# Refining an antibody against an EF-Tu-like domain

The target is a translation elongation factor EF-Tu-like domain from an Actinoallomurus protein, and the binder is an antibody Fv.

Target sequence: MSTHDFHFVVERVFGIAGRGTVAVGTLVSGQVTSGDTVCLHTDAGIVRVDDVWVELTGAGTDRLALLFRGLTKEDLLPGTIVRSCRD

Starting binder: VH: QVQLVQSGGEVKKPGASVKVSCKASGYTEGDGRMSWVRQAPGQGLEWMGWISPDDGRTNYEQKFQGRVTMTTDTSTGTAYMELRSLTSDDTAVYYCAREFYPGRSSLSLATSDVWGQGTTVTVSS VL: DIQLTQSPDSLAVSLGERATINCKSSQSLFLRIFDKDALAWYQQKPGQPPKLLIYWASNRASGVPDRFSGSGSGTDFTLTISSLQAEDVAVYYCQQLRSNGRTFGGGTKVDIK

Predicted starting complex, target first:
Amino acid sequence: MSTHDFHFVVERVFGIAGRGTVAVGTLVSGQVTSGDTVCLHTDAGIVRVDDVWVELTGAGTDRLALLFRGLTKEDLLPGTIVRSCRD
Amino acid sequence: QVQLVQSGGEVKKPGASVKVSCKASGYTEGDGRMSWVRQAPGQGLEWMGWISPDDGRTNYEQKFQGRVTMTTDTSTGTAYMELRSLTSDDTAVYYCAREFYPGRSSLSLATSDVWGQGTTVTVSS
Amino acid sequence: DIQLTQSPDSLAVSLGERATINCKSSQSLFLRIFDKDALAWYQQKPGQPPKLLIYWASNRASGVPDRFSGSGSGTDFTLTISSLQAEDVAVYYCQQLRSNGRTFGGGTKVDIK
């Protein structure tokens, strides 16, 4: 399993009280597993985020939902790119 | 250390296009974006847009949307900015500026540490 | 779009004295996820590209003399030159990097009085 290929585009963002923030969007390439670390490419910079959880939204599609427990809705904007972190 | 070297100055007529190149040399780290900034004679700095070299995504300032195209050639480390339908108002020095991310730690805000030398574009009838 | 207003447009300061330049943003530049303000300061001398002085509102870039300091947060920011030197005669710009627009302030020209 290669995390170098993960590329996900945030389309919608939902805050869930007591749980965190869910980003729904399109998987462009690669894969992600619950508990993984990913990098957010925001307008302002790059943020490394640990312990991301996969919340499936539809079987057999290129759409995913990701739960970010340490982020708020204001931390994620539509259009944010979520990728594998580069070392 | 990263250096940005731009193509030479150009004189253009109204209605023409110009394509300025910006070649990066030296070590480049992270997923930095290349911004293009211009400065008309005696005026301040005006941001035009950026391009992400990793995936070719662009974001253009609204004023230039439809007139500007930014591209990269990753094999040569060169970024390009093409501005079309030139008018005399486009006479300026055009800079490329690499957004740099200090370190690749958990938090890394962009900063524009490295600038090209500038390319003078003169649009005259 | 985020607008940046610099003041004054120009100032003249005696050698060795303090120069103070202000930058006001139409929106907060503070980013919670980074715990930083996305504001930079640049120095530009005639015929040269801008040179980064301060990033993240208060962090001095490598090689920048410690007489340059940045302060402020949110919407109000200040660049201070604690003891003006002859080589500090330039135009100074603030820039926001919070959003894709990467807006610059209008600039402040600093001269020797």

The site centers on a strand (G45 to R48) and the preceding loop (T42 to A44), with D75, R83 and R86 nearby. Target residues have no prefix, while H: and L: mark the binder's heavy and light chains, each numbered sequentially. Every structure and binding outcome here comes from computation rather than experiment.

Each mutant is built from and compared with the current lead, initially the starting binder.

## H:R104K/H:L107V

What happens to affinity when H:R104K/H:L107V is introduced?

Prediction: Affinity holds about steady. In CDR-H3, lysine gives up a marginal contact with R86, and valine only grazes V47, where leucine packs. Neither contact appears essential.

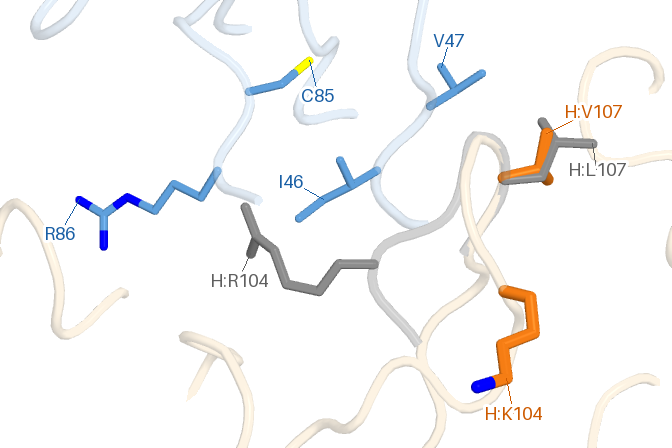
H:R104K/H:L107V near I46, V47 and R86, with old side chains gray, new ones orange and target residues blue. In every panel, a dashed line is a polar contact in that particular model; the description keeps to bonds found in a majority of the models.

## H:R57G/H:Y101F

How does H:R57G/H:Y101F rate for binding?

Prediction: Neutral, most likely. Glycine removes CDR-H2 packing against I81. In CDR-H3, phenylalanine covers G45 and I46 as tyrosine does, suggesting the hydroxyl is dispensable.

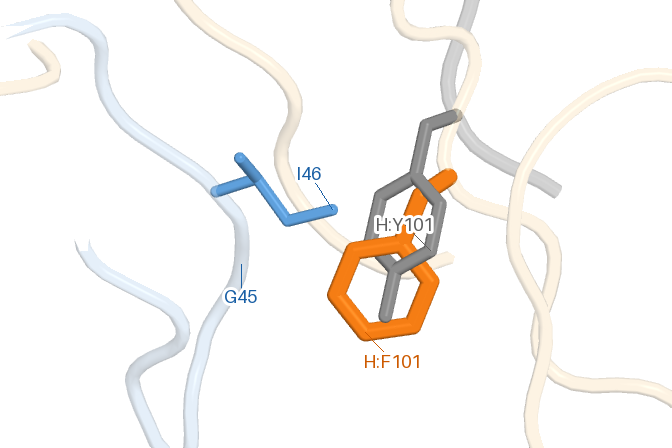
H:Y101F beside G45 and I46.

## H:D55E/L:R32Q

In what direction, if any, would H:D55E/L:R32Q move binding?

Prediction: Downward. The mutant cannot be placed reliably. In the lead, H:D55 (CDR-H2) merely brushes H7, while L:R32 (CDR-L1) forms a salt bridge with D75. Uncharged glutamine cannot reproduce that bridge, a plausible cause.

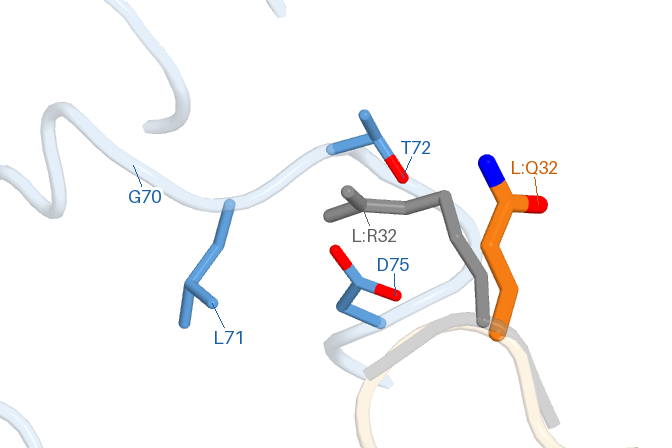
L:R32Q near L71, T72 and D75.

## H:D31F/H:R33S

In which direction does H:D31F/H:R33S push binding?

Prediction: Downward. In the lead's CDR-H1, H:D31 hydrogen-bonds to H41 and pairs with R86, while H:R33 bonds to the T42 and D43 backbone. Phenylalanine lacks the polarity and serine the reach, which may explain why no dependable pose emerges.

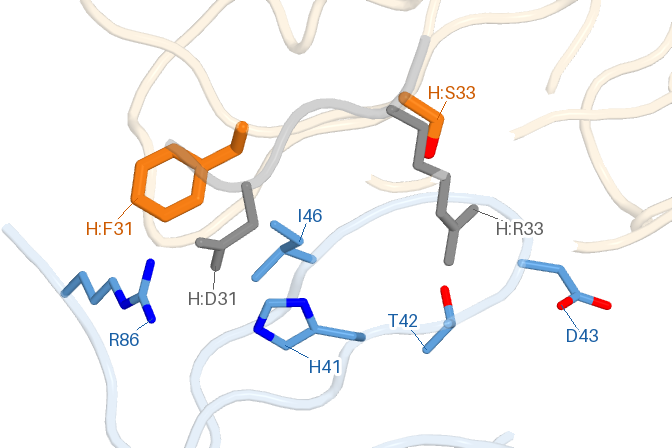
H:D31F/H:R33S near H41, T42, D43 and R86.

## H:Y101L/L:F34L

What happens to affinity with H:Y101L/L:F34L?

Prediction: Affinity falls sharply, and the pose becomes uncertain. Both original rings lie against G45 and I46, with L:F34 (CDR-L1) also reaching V47. Glycine exposes backbone that flat rings may cover better than branched leucines.

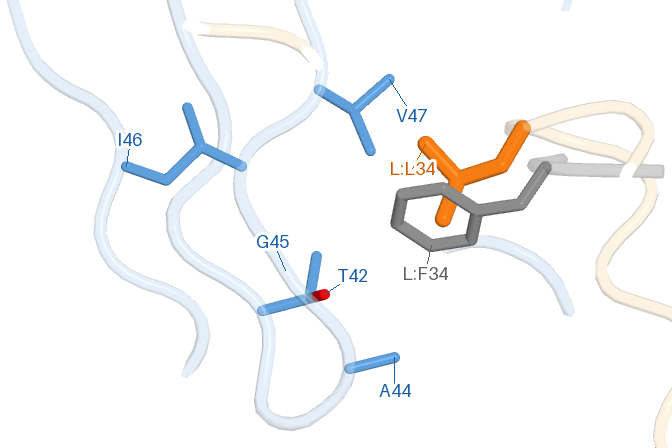
L:F34L beside G45, I46 and V47.

## H:S106D/L:I33L

How does H:S106D/L:I33L rate for binding?

Prediction: Beneficial, most likely. The CDR-H3 aspartate keeps serine's backbone bond to R48 and adds a salt bridge with it. The CDR-L1 leucine retains isoleucine's contacts with V47, L71 and D75. The charge pairing may outweigh heavy-chain contacts lost at T42, I81 and R86. This mutant becomes the current lead.

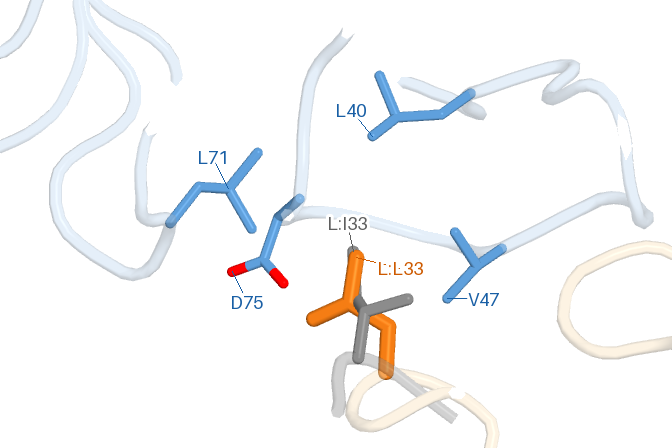
L:I33L among L40, V47, L71 and D75.

## H:A110V/L:L33Y

In what direction, if any, would H:A110V/L:L33Y move binding?

Prediction: Steeply downward, with no trustworthy pose. In the lead, H:A110 (CDR-H3) makes a backbone bond with A44. Valine's branching near the backbone could disturb it, or tyrosine could crowd leucine's place against V47 and L71.

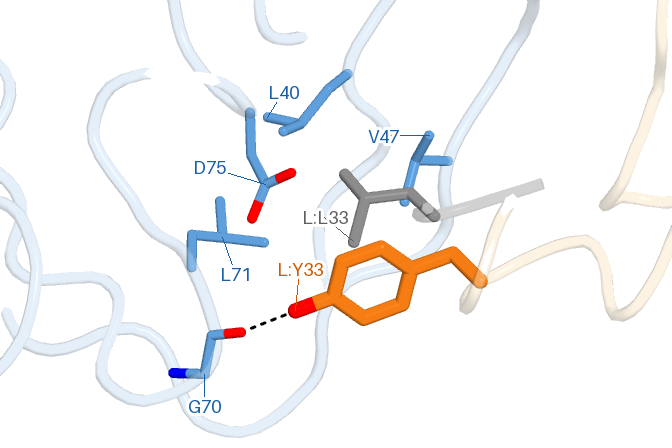
L:L33Y near V47, L71 and D75.

## H:L109A/L:A38Q

In which direction does H:L109A/L:A38Q push binding?

Prediction: Upward. Shortening H:L109 (CDR-H3) largely withdraws it from A44, while L:Q38 (CDR-L1) reaches A44 where alanine makes no lasting contact. L:F34 also gains A44, so the pair may let the target loop nestle against the light chain. This mutant becomes the current lead.

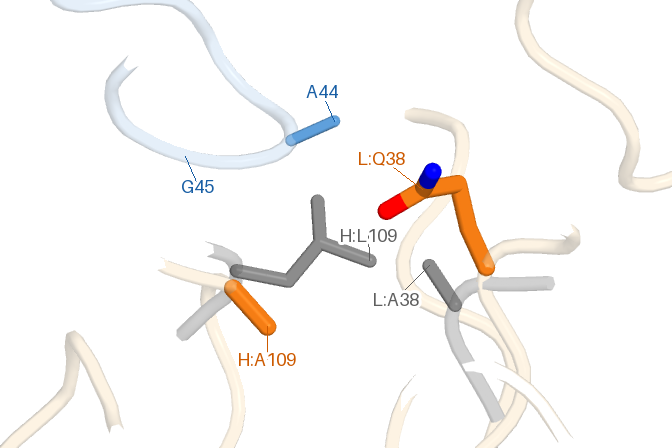
H:L109A/L:A38Q beside A44 and G45.

## H:L107S/L:N100F

What happens to affinity with H:L107S/L:N100F?

Prediction: Affinity falls. Serine packs against V47, which leucine only skims in this lead, and phenylalanine (CDR-L3) touches D43 as asparagine does. These contacts explain little, but elsewhere H:S105 loses R86 and L:F34 loses I46.

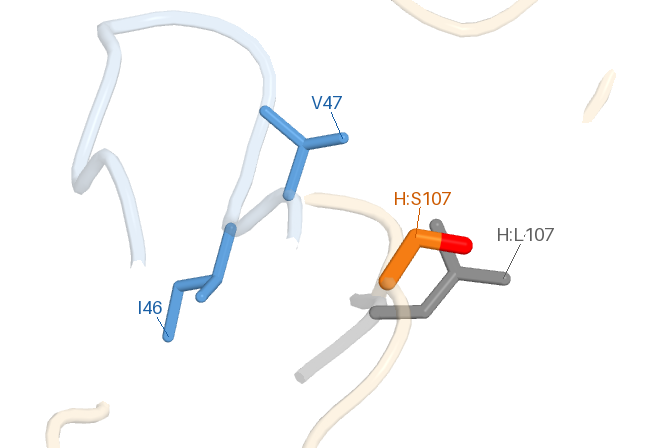
H:L107S beside I46 and V47.

## L:F34I/L:R98Y

How does L:F34I/L:R98Y rate for binding?

Prediction: Very harmful, most likely. L:F34 spans A44 through V47, whereas isoleucine holds only V47. Position L:98 (CDR-L3) stays peripheral. The pose shifts and H:D106 loses its backbone bond to R48, again suggesting that L:34 needs its ring.

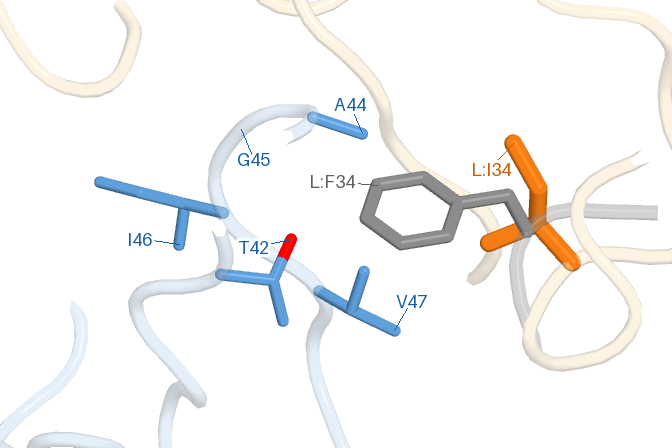
L:F34I near A44, G45, I46 and V47.

## H:A110Y/L:L97T

In what direction, if any, would H:A110Y/L:L97T move binding?

Prediction: Upward. Tyrosine keeps the backbone bond to A44 and extends packing from A44 alone to D43 through I46. Position L:97 (CDR-L3) makes only glancing contact either way, so the broad ring is the likelier contributor. This mutant becomes the current lead.

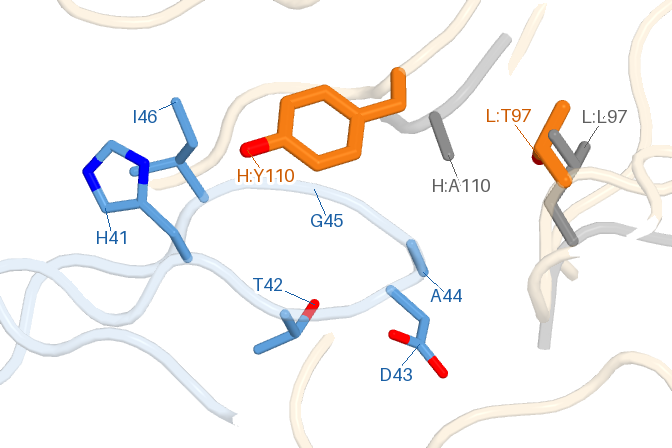
H:A110Y alongside D43, A44, G45 and I46.

## H:S108E/L:S99T

In which direction does H:S108E/L:S99T push binding?

Prediction: Downward. The CDR-H3 glutamate keeps serine's backbone bond to I46 and adds packing there, but H:D31 and H:F100 lose that residue. A long, charged side chain may displace better partners. Position L:99 (CDR-L3) still just brushes D43.

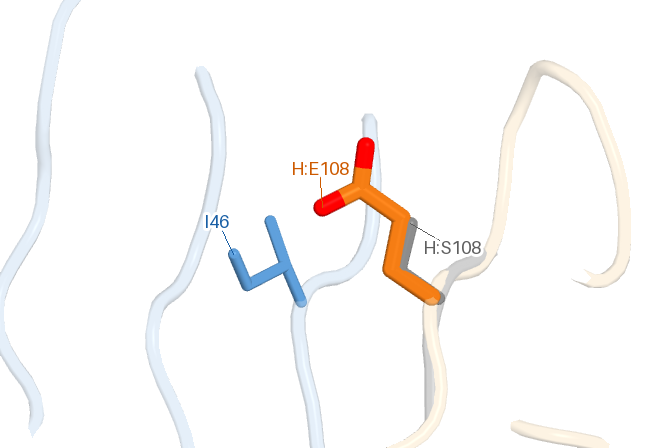
H:S108E beside I46.

## L:F30Y/L:L33I

What happens to affinity with L:F30Y/L:L33I?

Prediction: Affinity holds about steady. Neither ring at L:30 (CDR-L1) engages the target. Isoleucine keeps V47 and D75 and adds L71, which leucine no longer reaches in this lead.

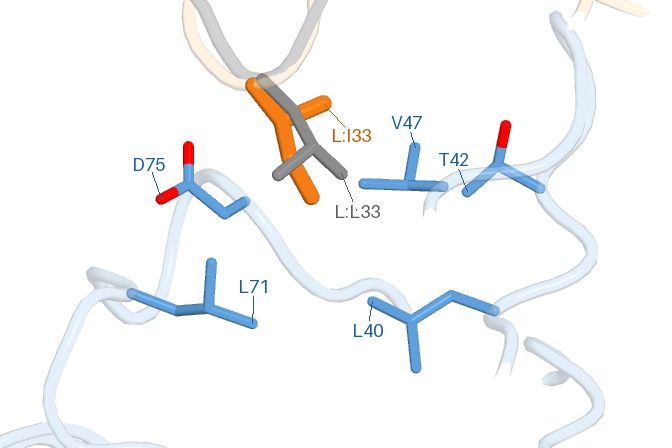
L:L33I near V47, L71 and D75.

## L:L33I/L:N100L

How does L:L33I/L:N100L rate for binding?

Prediction: Neutral, most likely. Isoleucine matches leucine's contacts with V47 and D75. At L:100, a hydrogen bond to D43 gives way to packing. That bond may be expendable, or offset by H:S105 regaining R86.

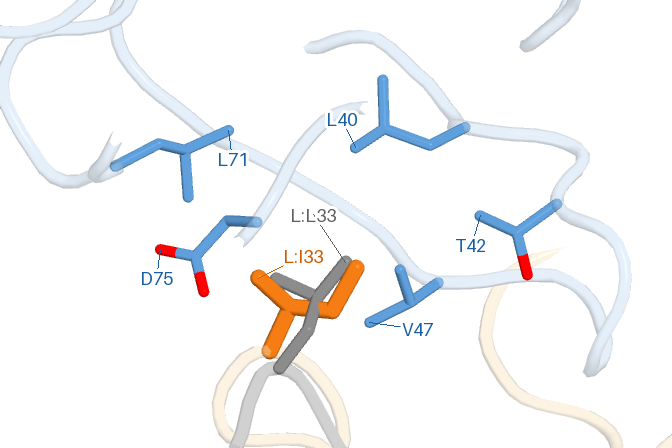
L:L33I with target residues L40, V47 and D75.

## H:D54E/L:L33I

In what direction, if any, would H:D54E/L:L33I move binding?

Prediction: It stays roughly put. The longer CDR-H2 acid pairs with R86 as well as R83, and isoleucine adds L71, without evident benefit. Leucine and isoleucine look interchangeable at L:33, which indirectly points to H:S106D for the earlier gain.

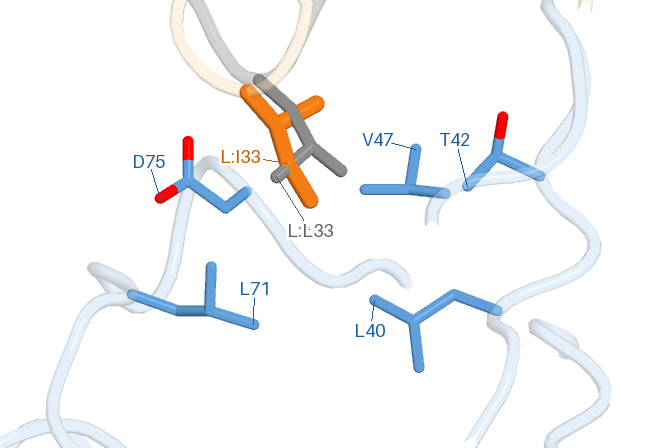
L:L33I beside V47, L71 and D75.

## H:D55Y/H:S108E

In which direction does H:D55Y/H:S108E push binding?

Prediction: Downward. Tyrosine keeps aspartate's contact with H7 and adds a hydrogen bond to S29. Glutamate again packs against I46 as H:F100 loses it. That repeated pattern implicates H:S108E, though it is never tested alone.

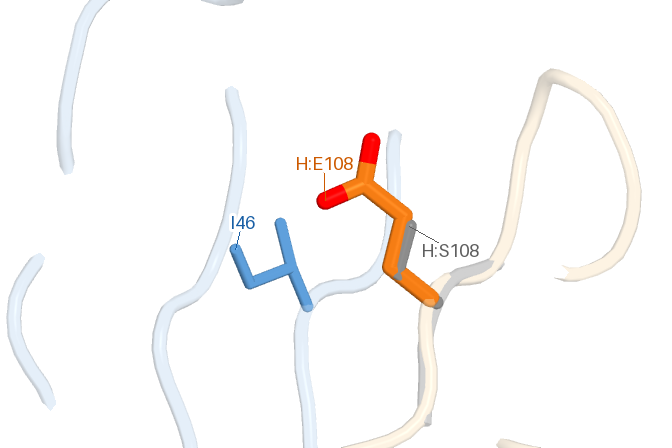
H:S108E next to I46.

## H:D54E/L:L31W

What happens to affinity with H:D54E/L:L31W?

Prediction: Affinity falls. Glutamate keeps the R83 salt bridge. The CDR-L1 tryptophan presses against T42 and A44, where leucine only grazes A44, while heavy-chain contacts with I81 and R86 disappear. Since H:D54E is tolerated in another pairing, tryptophan's bulk is the likelier problem.

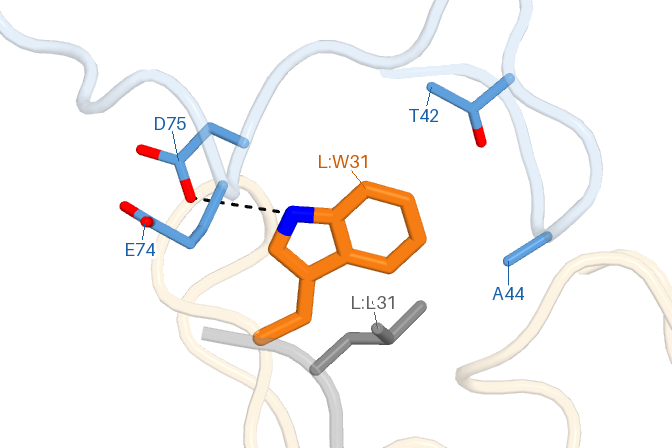
L:L31W near T42, A44, E74 and D75.

## H:Y110L/L:L33M

How does H:Y110L/L:L33M rate for binding?

Prediction: Very harmful, most likely. Leucine at H:110 loses tyrosine's packing across D43 to I46 and the backbone bond to A44. Methionine preserves the L:33 contacts with V47 and D75, so the missing ring is the probable cause.

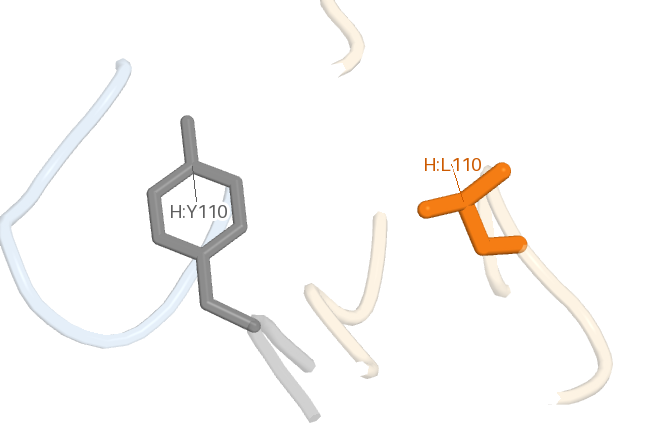
H:Y110L, with the old binder laid onto the new pose and no target residue close enough to draw.

## The final design

The best design carries H:S106D/H:L109A/H:A110Y/L:I33L/L:A38Q/L:L97T. Its interface is modelled confidently, and it is predicted to bind far better than the starting binder.

Final binder: VH: QVQLVQSGGEVKKPGASVKVSCKASGYTEGDGRMSWVRQAPGQGLEWMGWISPDDGRTNYEQKFQGRVTMTTDTSTGTAYMELRSLTSDDTAVYYCAREFYPGRSDLSAYTSDVWGQGTTVTVSS VL: DIQLTQSPDSLAVSLGERATINCKSSQSLFLRLFDKDQLAWYQQKPGQPPKLLIYWASNRASGVPDRFSGSGSGTDFTLTISSLQAEDVAVYYCQQTRSNGRTFGGGTKVDIK

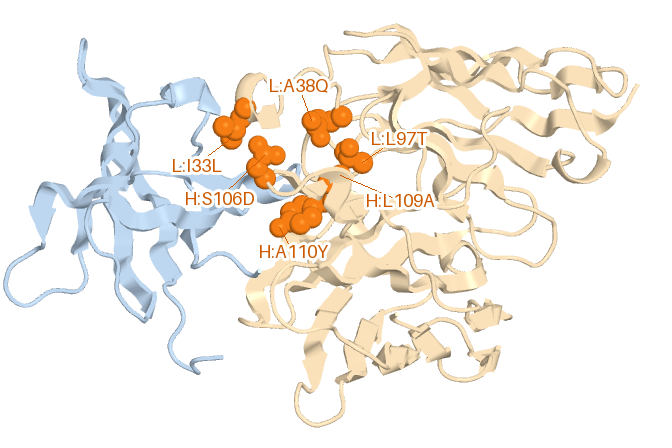
The final complex, with the target pale blue, the binder pale orange and side chains that differ from the start as orange spheres.

## What this target wants

The predictions favor a CDR-H3 that pairs its backbone with the target's edge, through H:106 to R48, H:108 to I46 and H:110 to A44. They favor aspartate at H:106, small residues at H:108 and H:109, and glutamine at L:38 beside A44. Flat rings at H:110 and L:34 cover D43 through V47, and leucine or isoleucine at L:33 suits V47. Around this core, they favor keeping L:R32 opposite D75, an acid at H:54 near R83, and the polar H:D31 and H:R33.

They disfavor branched aliphatic residues at L:34 and H:110, glutamate at H:108, and bulky rings at L:31 and L:33. Added contacts do not reliably improve predicted binding, especially when they displace existing ones. Because every mutant pairs two replacements, these single-position preferences remain inferences.